# Changing a nanobody against a bacterial monooxygenase

Our target was a bacterial antibiotic biosynthesis monooxygenase.

Here is its sequence: MVRLSGHIFCTDVQDLATLRAHLPDHLRLSRAEPGCLSFEVRQTADPLIWSVEESFADEAAFDAHQARTRASLWFAATGQLRRVYSVTR

And here is the starting nanobody, numbered straight along the chain: EVQLVESGGGLVQPGGSLRLSCAASGFTFSDYDMGWFRQAPGQEREFVAWIFSKNGSTYYSDSAKGRFTISRDNAKNTVYLQMNSLKPEDTGVYFCAKRNGDYRSPESSLSWGQGTQVTVSS

A model of the two together, with the target as the first chain:
């Protein structure tokens, strides 16, 4: 099982608006991926910080997710936001 | 040392108004984002309103939109929350918050005041 956890950091109201606009499709598409066991992106107590918790059945499922994400509208819109992640294998 | 001191809380009837103030010290006030949070008994602390340092833009929770206004006065090192059309569900302790410049997690991203009690009751 591969777990990814961490945070996405917004810096202004435009970042928040952009993230909120693209998040629903990103959640839906990620949760529909084969081998995606759980996928959560939630606003924390700090409105500019969003938590990310993901788990995948194996490395192949995780790699497929990363590839799809890099090609997605989500990444095109939000990829510039600072992210701090840890991956546990 | 960062200090945030809230004031202006009190008892008010439904439909009434209150203006909260947060006096800030121990940091360069104009450089930092500020916000208001609240906590009802038995509930988790929840976001109310946010104001950015750079351009003064604001962001509100769904429950606050249209009723509450956050503002700041950099000359007085003070952030305000104007609360109008108050409802019993607005009852709680209201906390001022400062966004820290260097943090690793949500638990360390904010500095907090002591809170001021707001009670909305007939």
């Amino acid at each position: 099982m591969v777990r990814l956890s961490g945070h996405i950091f917004c810096t202004d109201v435009q970042d928040l608006a952009t993230l909120r606009a693209h998040l629903p499709d990103h959640l839906r598409l990620s949760r529909a991926e084969p081998g995606c066991l759980s996928f959560e992106v939630r606003q924390t107590a700090d409105p500019l910080i969003w938590s990310v918790e993901e788990s995948f059945a194996d490395e192949a499922a995780f790699d497929a997710h990363q590839a799809r994400t890099r090609a997605s509208l989500w990444f095109a819109a939000t990829g510039q936001l600072r992210r701090v992640y840890s991956v546990t294998r | 040392e960062v200090q945030l001191v809230e004031s202006g809380g009190g008892l008010v009837q439904p439909g009434g108004s209150l203006r909260l103030s947060c006096a800030a010290s121990g940091f360069t006030f104009s450089d930092y984002d500020m916000g208001w949070f609240r906590q009802a008994p038995g509930q988790e602390r929840e976001f109310v309103a946010w104001i950015f340092s750079k351009n003064g833009s604001t962001y509100y929770s769904d429950s606050a939109k249209g009723r509450f206004t956050i503002s700041r006065d950099n000359a007085k090192n003070t952030v305000y929350l104007q609360m109008n059309s108050l409802k019993p569900e607005d009852t709680g302790v209201y906390f001022c918050a400062k966004r820290n410049g260097d943090y690793r997690s949500p638990e360390s991203s904010l500095s907090w005041g002591q809170g001021t009690q707001v009670t909305v009751s007939s």

None of these binders was made or tested, so every structure and outcome is a prediction.

## 1. Y59W, P106S and S109N

Once Y59W, P106S and S109N were made in the binder, the predicted interaction with the target was undermined. Y59, in the CDR2 loop, had rested against target L16 and P47 and hydrogen-bonded to R20. In CDR3, P106 had lain against target H7 and I49, and S109 had hydrogen-bonded to target D46. The variant could not be placed reliably, and we can't single out a culprit.

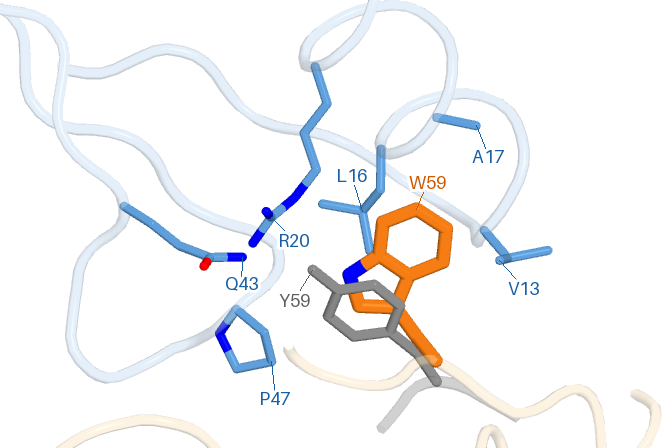
Y59W near target L16, R20 and P47, with the old side chain gray, the new one orange and target residues blue. The close-ups each come from a single predicted structure, whose polar contacts are dashed; only those that persist from model to model count as bonds in the text.

## 2. S57L, S109Y and L110Y

With S57L, S109Y and L110Y, affinity was estimated to be close to that of the starting design, which we kept. Binder position 57 only grazed target V13, before and after. Y109 traded serine's hydrogen bond to target D46 for packing against F9 and I49, while Y110 stayed against D46 and added a hydrogen bond. Elsewhere, binder Y103 gained target R82 but lost I49, and binder F37 and P106 left target A45 and H7, respectively. Perhaps the gains and losses cancelled.

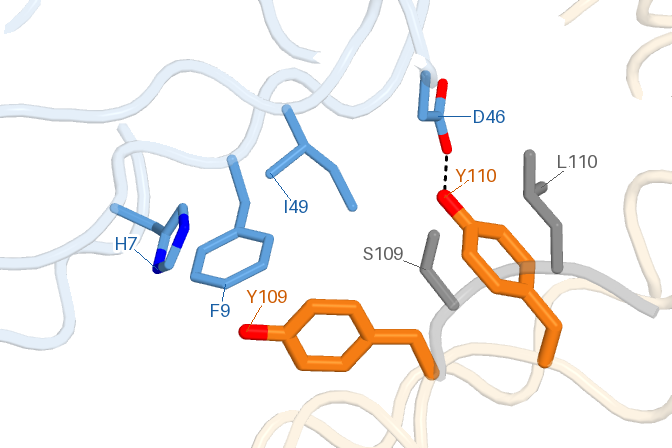
S109Y and L110Y, with target H7, F9, D46 and I49.

## 3. R99L

In the model, R99L rendered the binder less sticky than the starting design. This CDR3 arginine had formed a salt bridge with target D46 and leaned on L48. Leucine offers a greasy surface but cannot pair with a carboxylate, so the missing charge was a plausible cause, although no dependable complex emerged to show it.

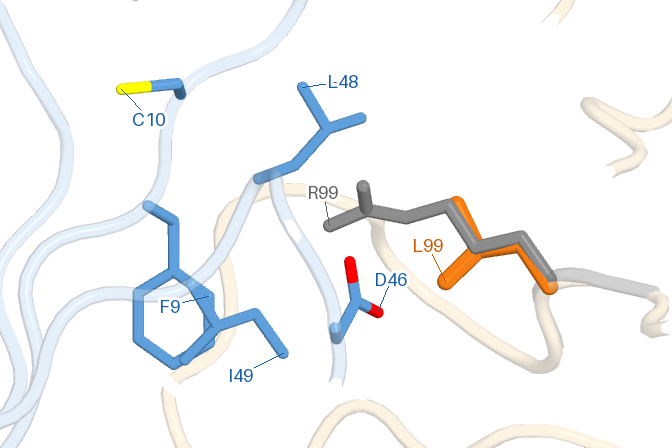
R99L laid onto the earlier design's pose, near target D46, L48 and I49.

## 4. S109H

For the S109H variant, the computed affinity declined from the start. The serine's small hydroxyl had hydrogen-bonded to target D46, and where the histidine sat was uncertain. You might blame size, but remember that tyrosine was tolerated here alongside other changes. Histidine may have given up the bond without anything to compensate.

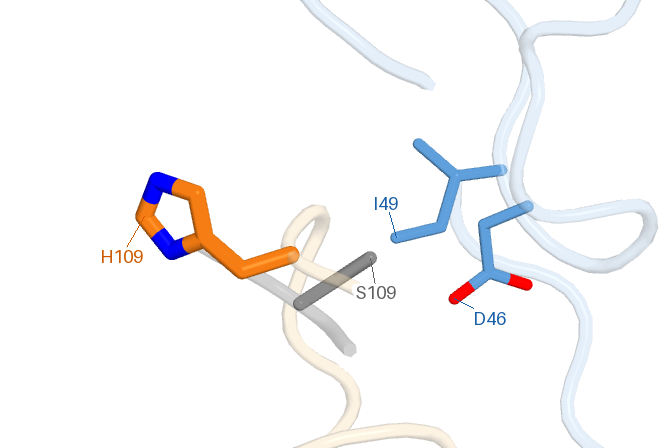
S109H beside target D46 and I49.

## 5. R104E

According to the prediction, R104E made the binder worse at holding the target than the starting design. This CDR3 arginine had made no lasting contact, and with target R82 nearby, you might have expected a negative charge to help. The variant had no convincing placement, and the contacts did not explain the loss.

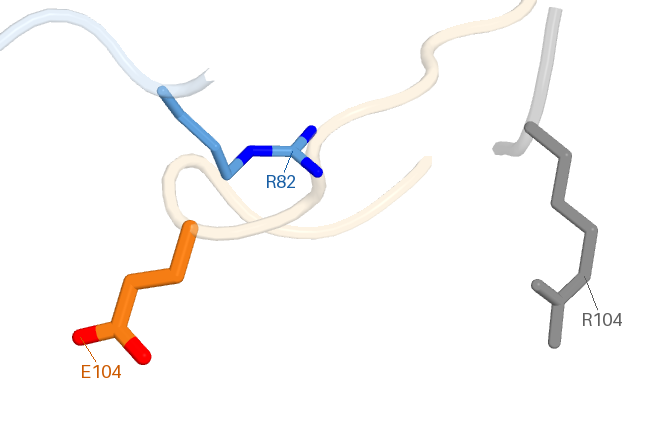
R104E overlaid on the earlier design's pose, with target R82.

## 6. E107R

Once E107R was made in the starting design, the modelled interaction was weakened. This was the opposite charge reversal, again at a CDR3 position without a stable target contact, and again it left the binding geometry unresolved. The glutamate may have mattered to the loop's own shape, but that is a guess.

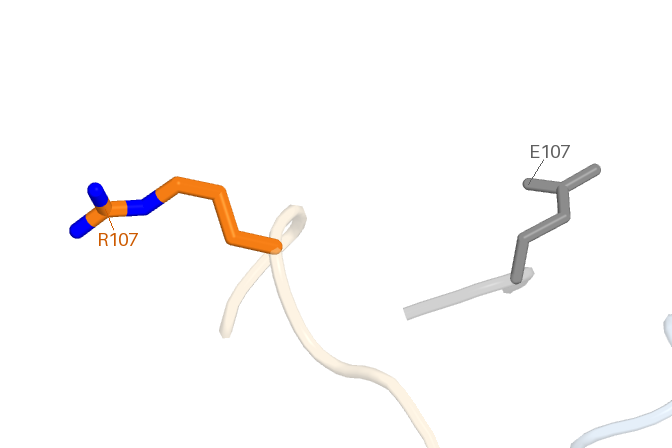
E107R on the earlier design's pose, with no target residue close enough to draw.

## 7. R99Y

The R99Y variant's affinity was estimated to be lower than that of the best design so far, still our starting sequence. Unlike leucine, tyrosine can donate a hydrogen bond, but it too lacks the charge for a salt bridge to target D46. Neither replacement gave a trustworthy complex, which suggested that the charge itself mattered here.

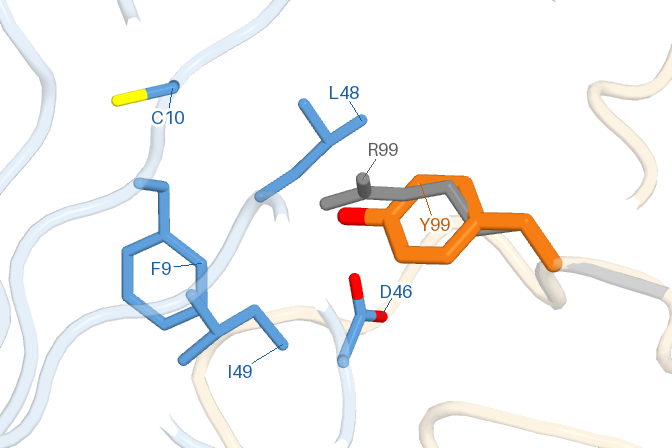
R99Y laid onto the earlier design's pose, near target D46, L48 and I49.

## 8. D33Q, N55D and R104T

In the model, D33Q, N55D and R104T rendered the binder far stickier than the start, and we carried all three forward. In CDR1, D33 had brushed target L48, and Q33 brushed T11 as well. Position 55, in CDR2, made no regular contact either way. T104, unlike the arginine before it, lightly touched target H7, F9, R82 and V84.

Now notice its neighbor: binder Y103 gained a backbone hydrogen bond to target R82. Meanwhile, binder F37, W50 and L110 lost their packing against target A45, P47 and D46, respectively. One reading is that a short, neutral threonine let CDR3 settle near R82, though this step alone couldn't divide the credit.

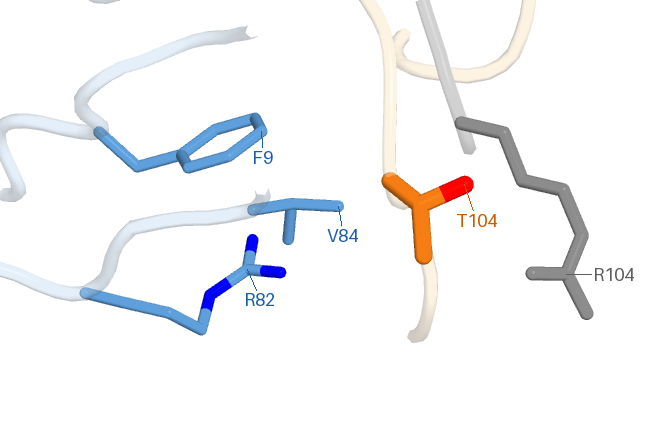
R104T with target F9, R82 and V84.

## 9. F52T, Y103L and T104A

For the variant with F52T, Y103L and T104A, predicted affinity fell far below that of the step 8 design. Binder F52 had covered target D12, V13 and L48. Y103 had lain against target F9 and I49, with its backbone bond to R82, while T104 made only glancing contacts. All three side chains shrank and two aromatic rings disappeared, so lost packing was a likely cause, though no reliable structure confirmed it.

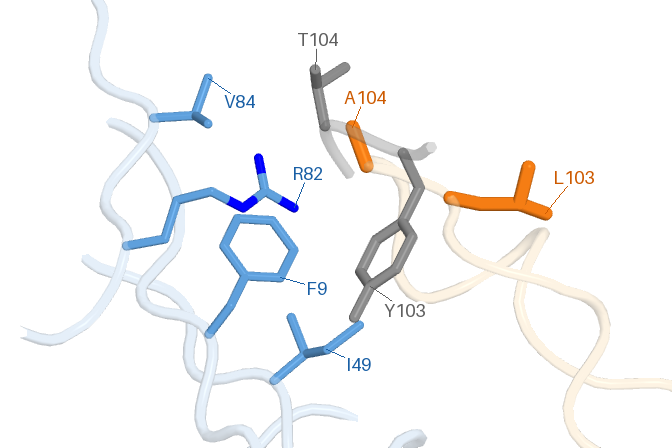
Y103L and T104A, with target F9, I49, R82 and V84.

## 10. T104R

According to the prediction, T104R made the step 8 design far worse at holding the target. Threonine's light contacts gave way to a complex with no settled arrangement. Here we did isolate something, because Q33 and D55 were still present and could not sustain the gain without T104. Since glutamate had also fared poorly here, I would infer that the site suited a compact, uncharged residue better than a long one of either charge.

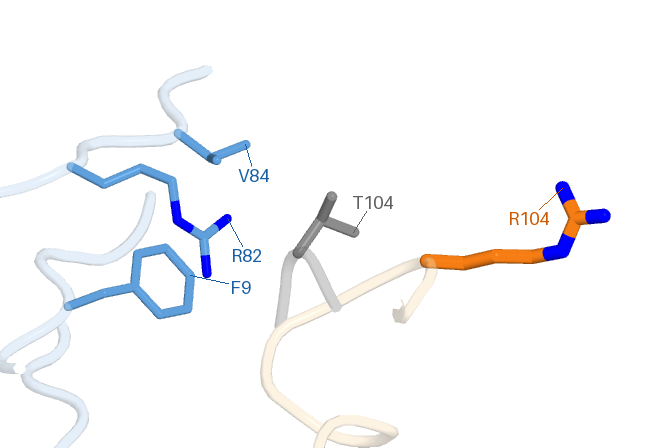
T104R overlaid on the earlier design's pose, with target F9, R82 and V84.

## 11. Y59W, R99F and L110H

Once Y59W, R99F and L110H were made in the step 8 design, the predicted interaction was severely undermined. Binder L110 had only skimmed target D46, but R99 had supplied the salt bridge, and Y59 had engaged target L16, R20 and P47. The new contacts were uncertain. Another uncharged residue at 99 fitted the earlier pattern, while Y59W again came in company, leaving its own effect unknown.

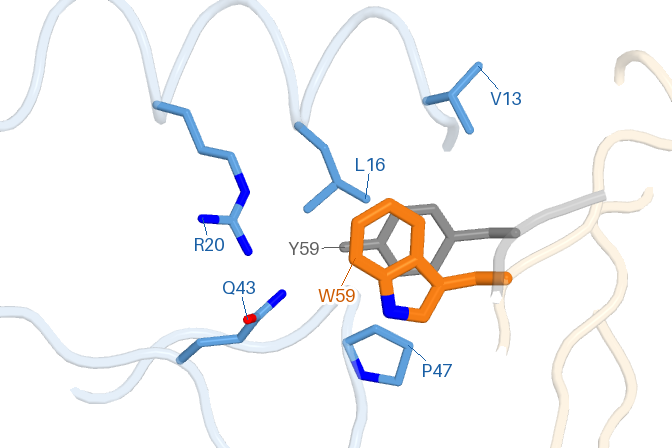
Y59W among target V13, L16, R20, Q43 and P47.

## 12. G101R

The G101R variant's affinity was estimated to be higher than that of the step 8 design, making it the best design so far. Yet neither glycine nor arginine at this CDR3 position touched the target consistently. Binder R99, Y103 and P106 even lost packing against target L48, I49 and T44, respectively.

On the other hand, binder Q33 now hydrogen-bonded to the backbone of target T11, and T104 sat against target V84. Replacing a flexible glycine might have steadied the loop, but no direct contact explained the gain.

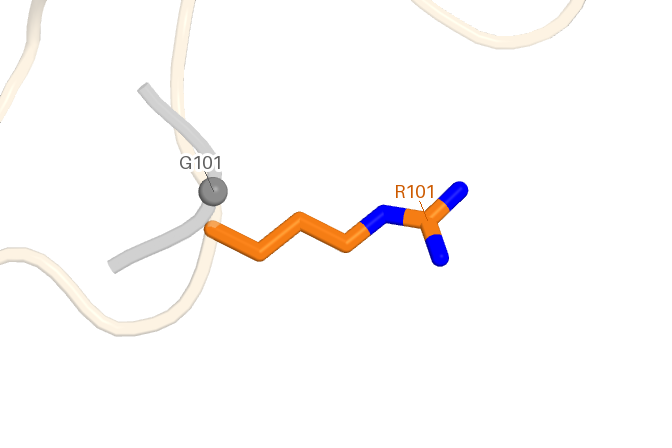
G101R, with no target residue near enough to be drawn.

## 13. Y103R, T104R and S105G

In the model, Y103R, T104R and S105G rendered the binder far less sticky than the step 12 design. R103 kept the contact with target F9 and the backbone bond to R82, but put its positive charge close to that arginine's. R104 merely grazed target F9 and V84, where threonine had nestled against V84, and position 105 made only faint contacts either way.

Binder R99 regained target L48 and S109 regained its bond to D46, but that was not enough. Charge repulsion and poorer packing could both have contributed.

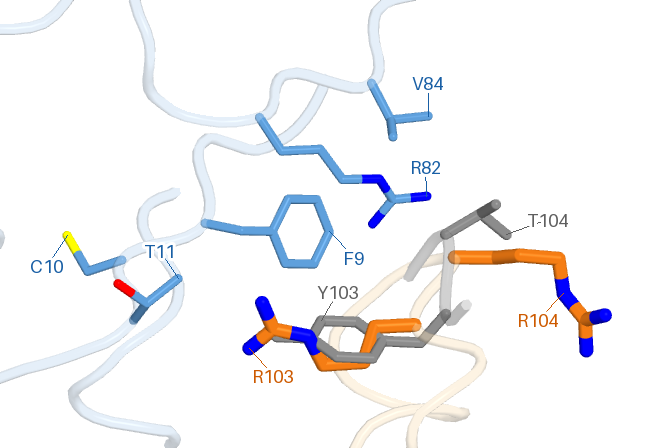
Y103R and T104R near target F9, R82 and V84.

## 14. Y103D

For the Y103D variant, computed affinity declined steeply from the step 12 design. Let's pause here, because the contacts looked attractive. Aspartate kept the contact with target F9 and the backbone bond to R82, and it formed a salt bridge with R82. Binder R99 also recovered target L48.

What went missing was the ring that had lain against both F9 and R82. A carboxylate is costly to pull out of water, and the new bridge probably could not repay both that cost and the lost aromatic surface.

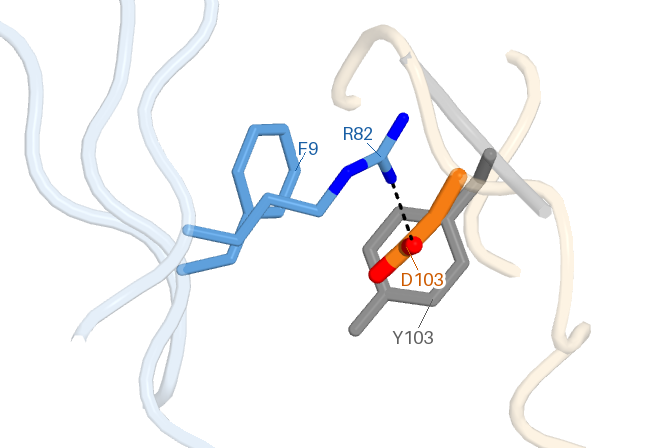
Y103D beside target F9 and R82.

## 15. Q33N, S53G and R101S

According to the prediction, Q33N, S53G and R101S made the binder worse at holding the target than the step 12 design. Asparagine is one carbon shorter than glutamine, and the hydrogen bond to the backbone of target T11 faded to a slight touch. Binder positions 53 and 101 had no persistent contacts before or after. Lost reach was a reasonable explanation, but changes in loop shape could also have mattered.

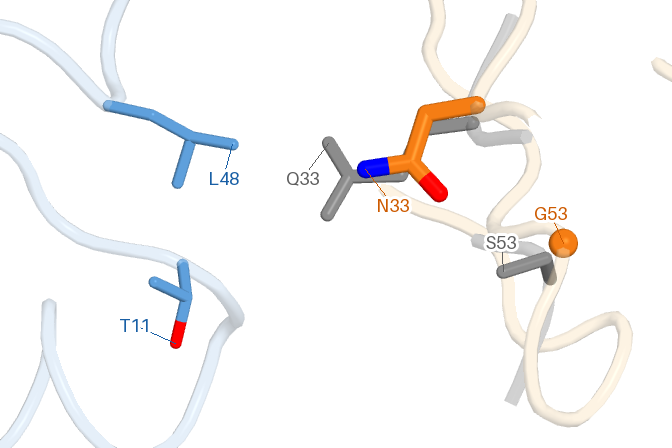
Q33N and S53G, with target T11 and L48.

## 16. Q33D, Y103R and T104R

Once Q33D, Y103R and T104R were made in the step 12 design, the modelled interaction was greatly weakened, with no credible placement on the target. Gone were the amide that had bonded to target T11, the ring against F9 and R82, and the threonine against V84. Aspartate cannot donate a hydrogen bond as glutamine does, and the arginines may again have been repelled by target R82.

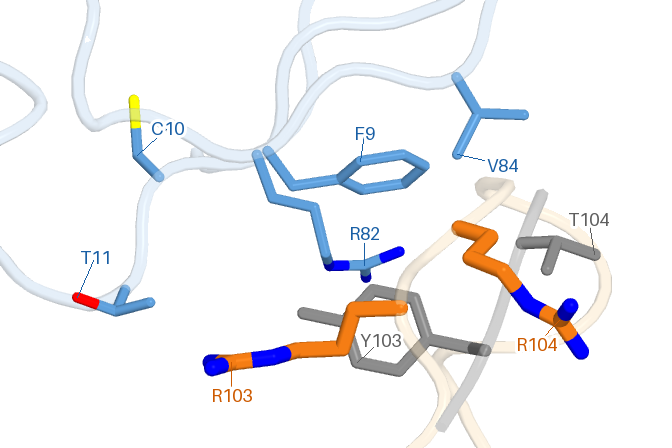
Y103R and T104R laid onto the earlier design's pose, near target F9, R82 and V84.

## What the predictions favored

So the best design overall came from step 12. It carried D33Q, N55D, G101R and R104T, and was predicted to bind far better than the start, with a confidently modelled interface.

Here is its sequence: EVQLVESGGGLVQPGGSLRLSCAASGFTFSDYQMGWFRQAPGQEREFVAWIFSKDGSTYYSDSAKGRFTISRDNAKNTVYLQMNSLKPEDTGVYFCAKRNRDYTSPESSLSWGQGTQVTVSS

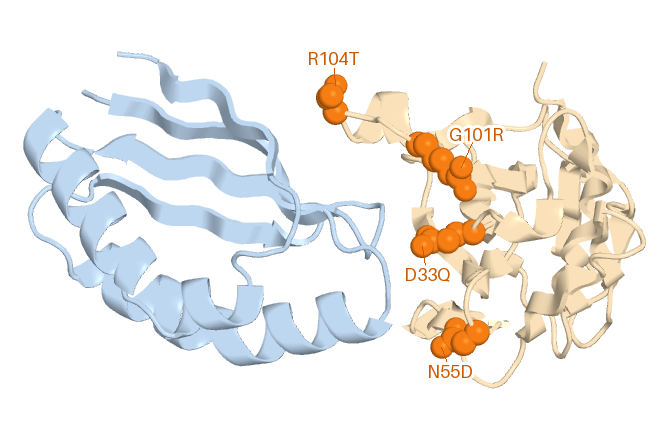
The whole final complex, with the target pale blue, the binder pale orange and side chains that differ from the start as orange spheres.

What should you take home? Along the target's loop from D46 to L48, the predictions favored a positive arginine at binder position 99 to pair with D46, with framework F37 against D46 and F47 against P47. The binder's aromatic F52 covered target D12, V13 and L48, and Y59 covered V13, L16 and P47, although neither was changed alone.

Around target F9, R82 and V84, they favored an aromatic tyrosine at 103 and a small, neutral threonine at 104, with binder P106 resting on target H7 and I49. They also favored R101, for unclear reasons, and, more tentatively, a glutamine at 33 long enough to reach the backbone of target T11.

And they argued against removing the charge at 99, putting histidine at 109 or arginine at 107, and placing either charge at 103 or 104, even where a new salt bridge was on offer.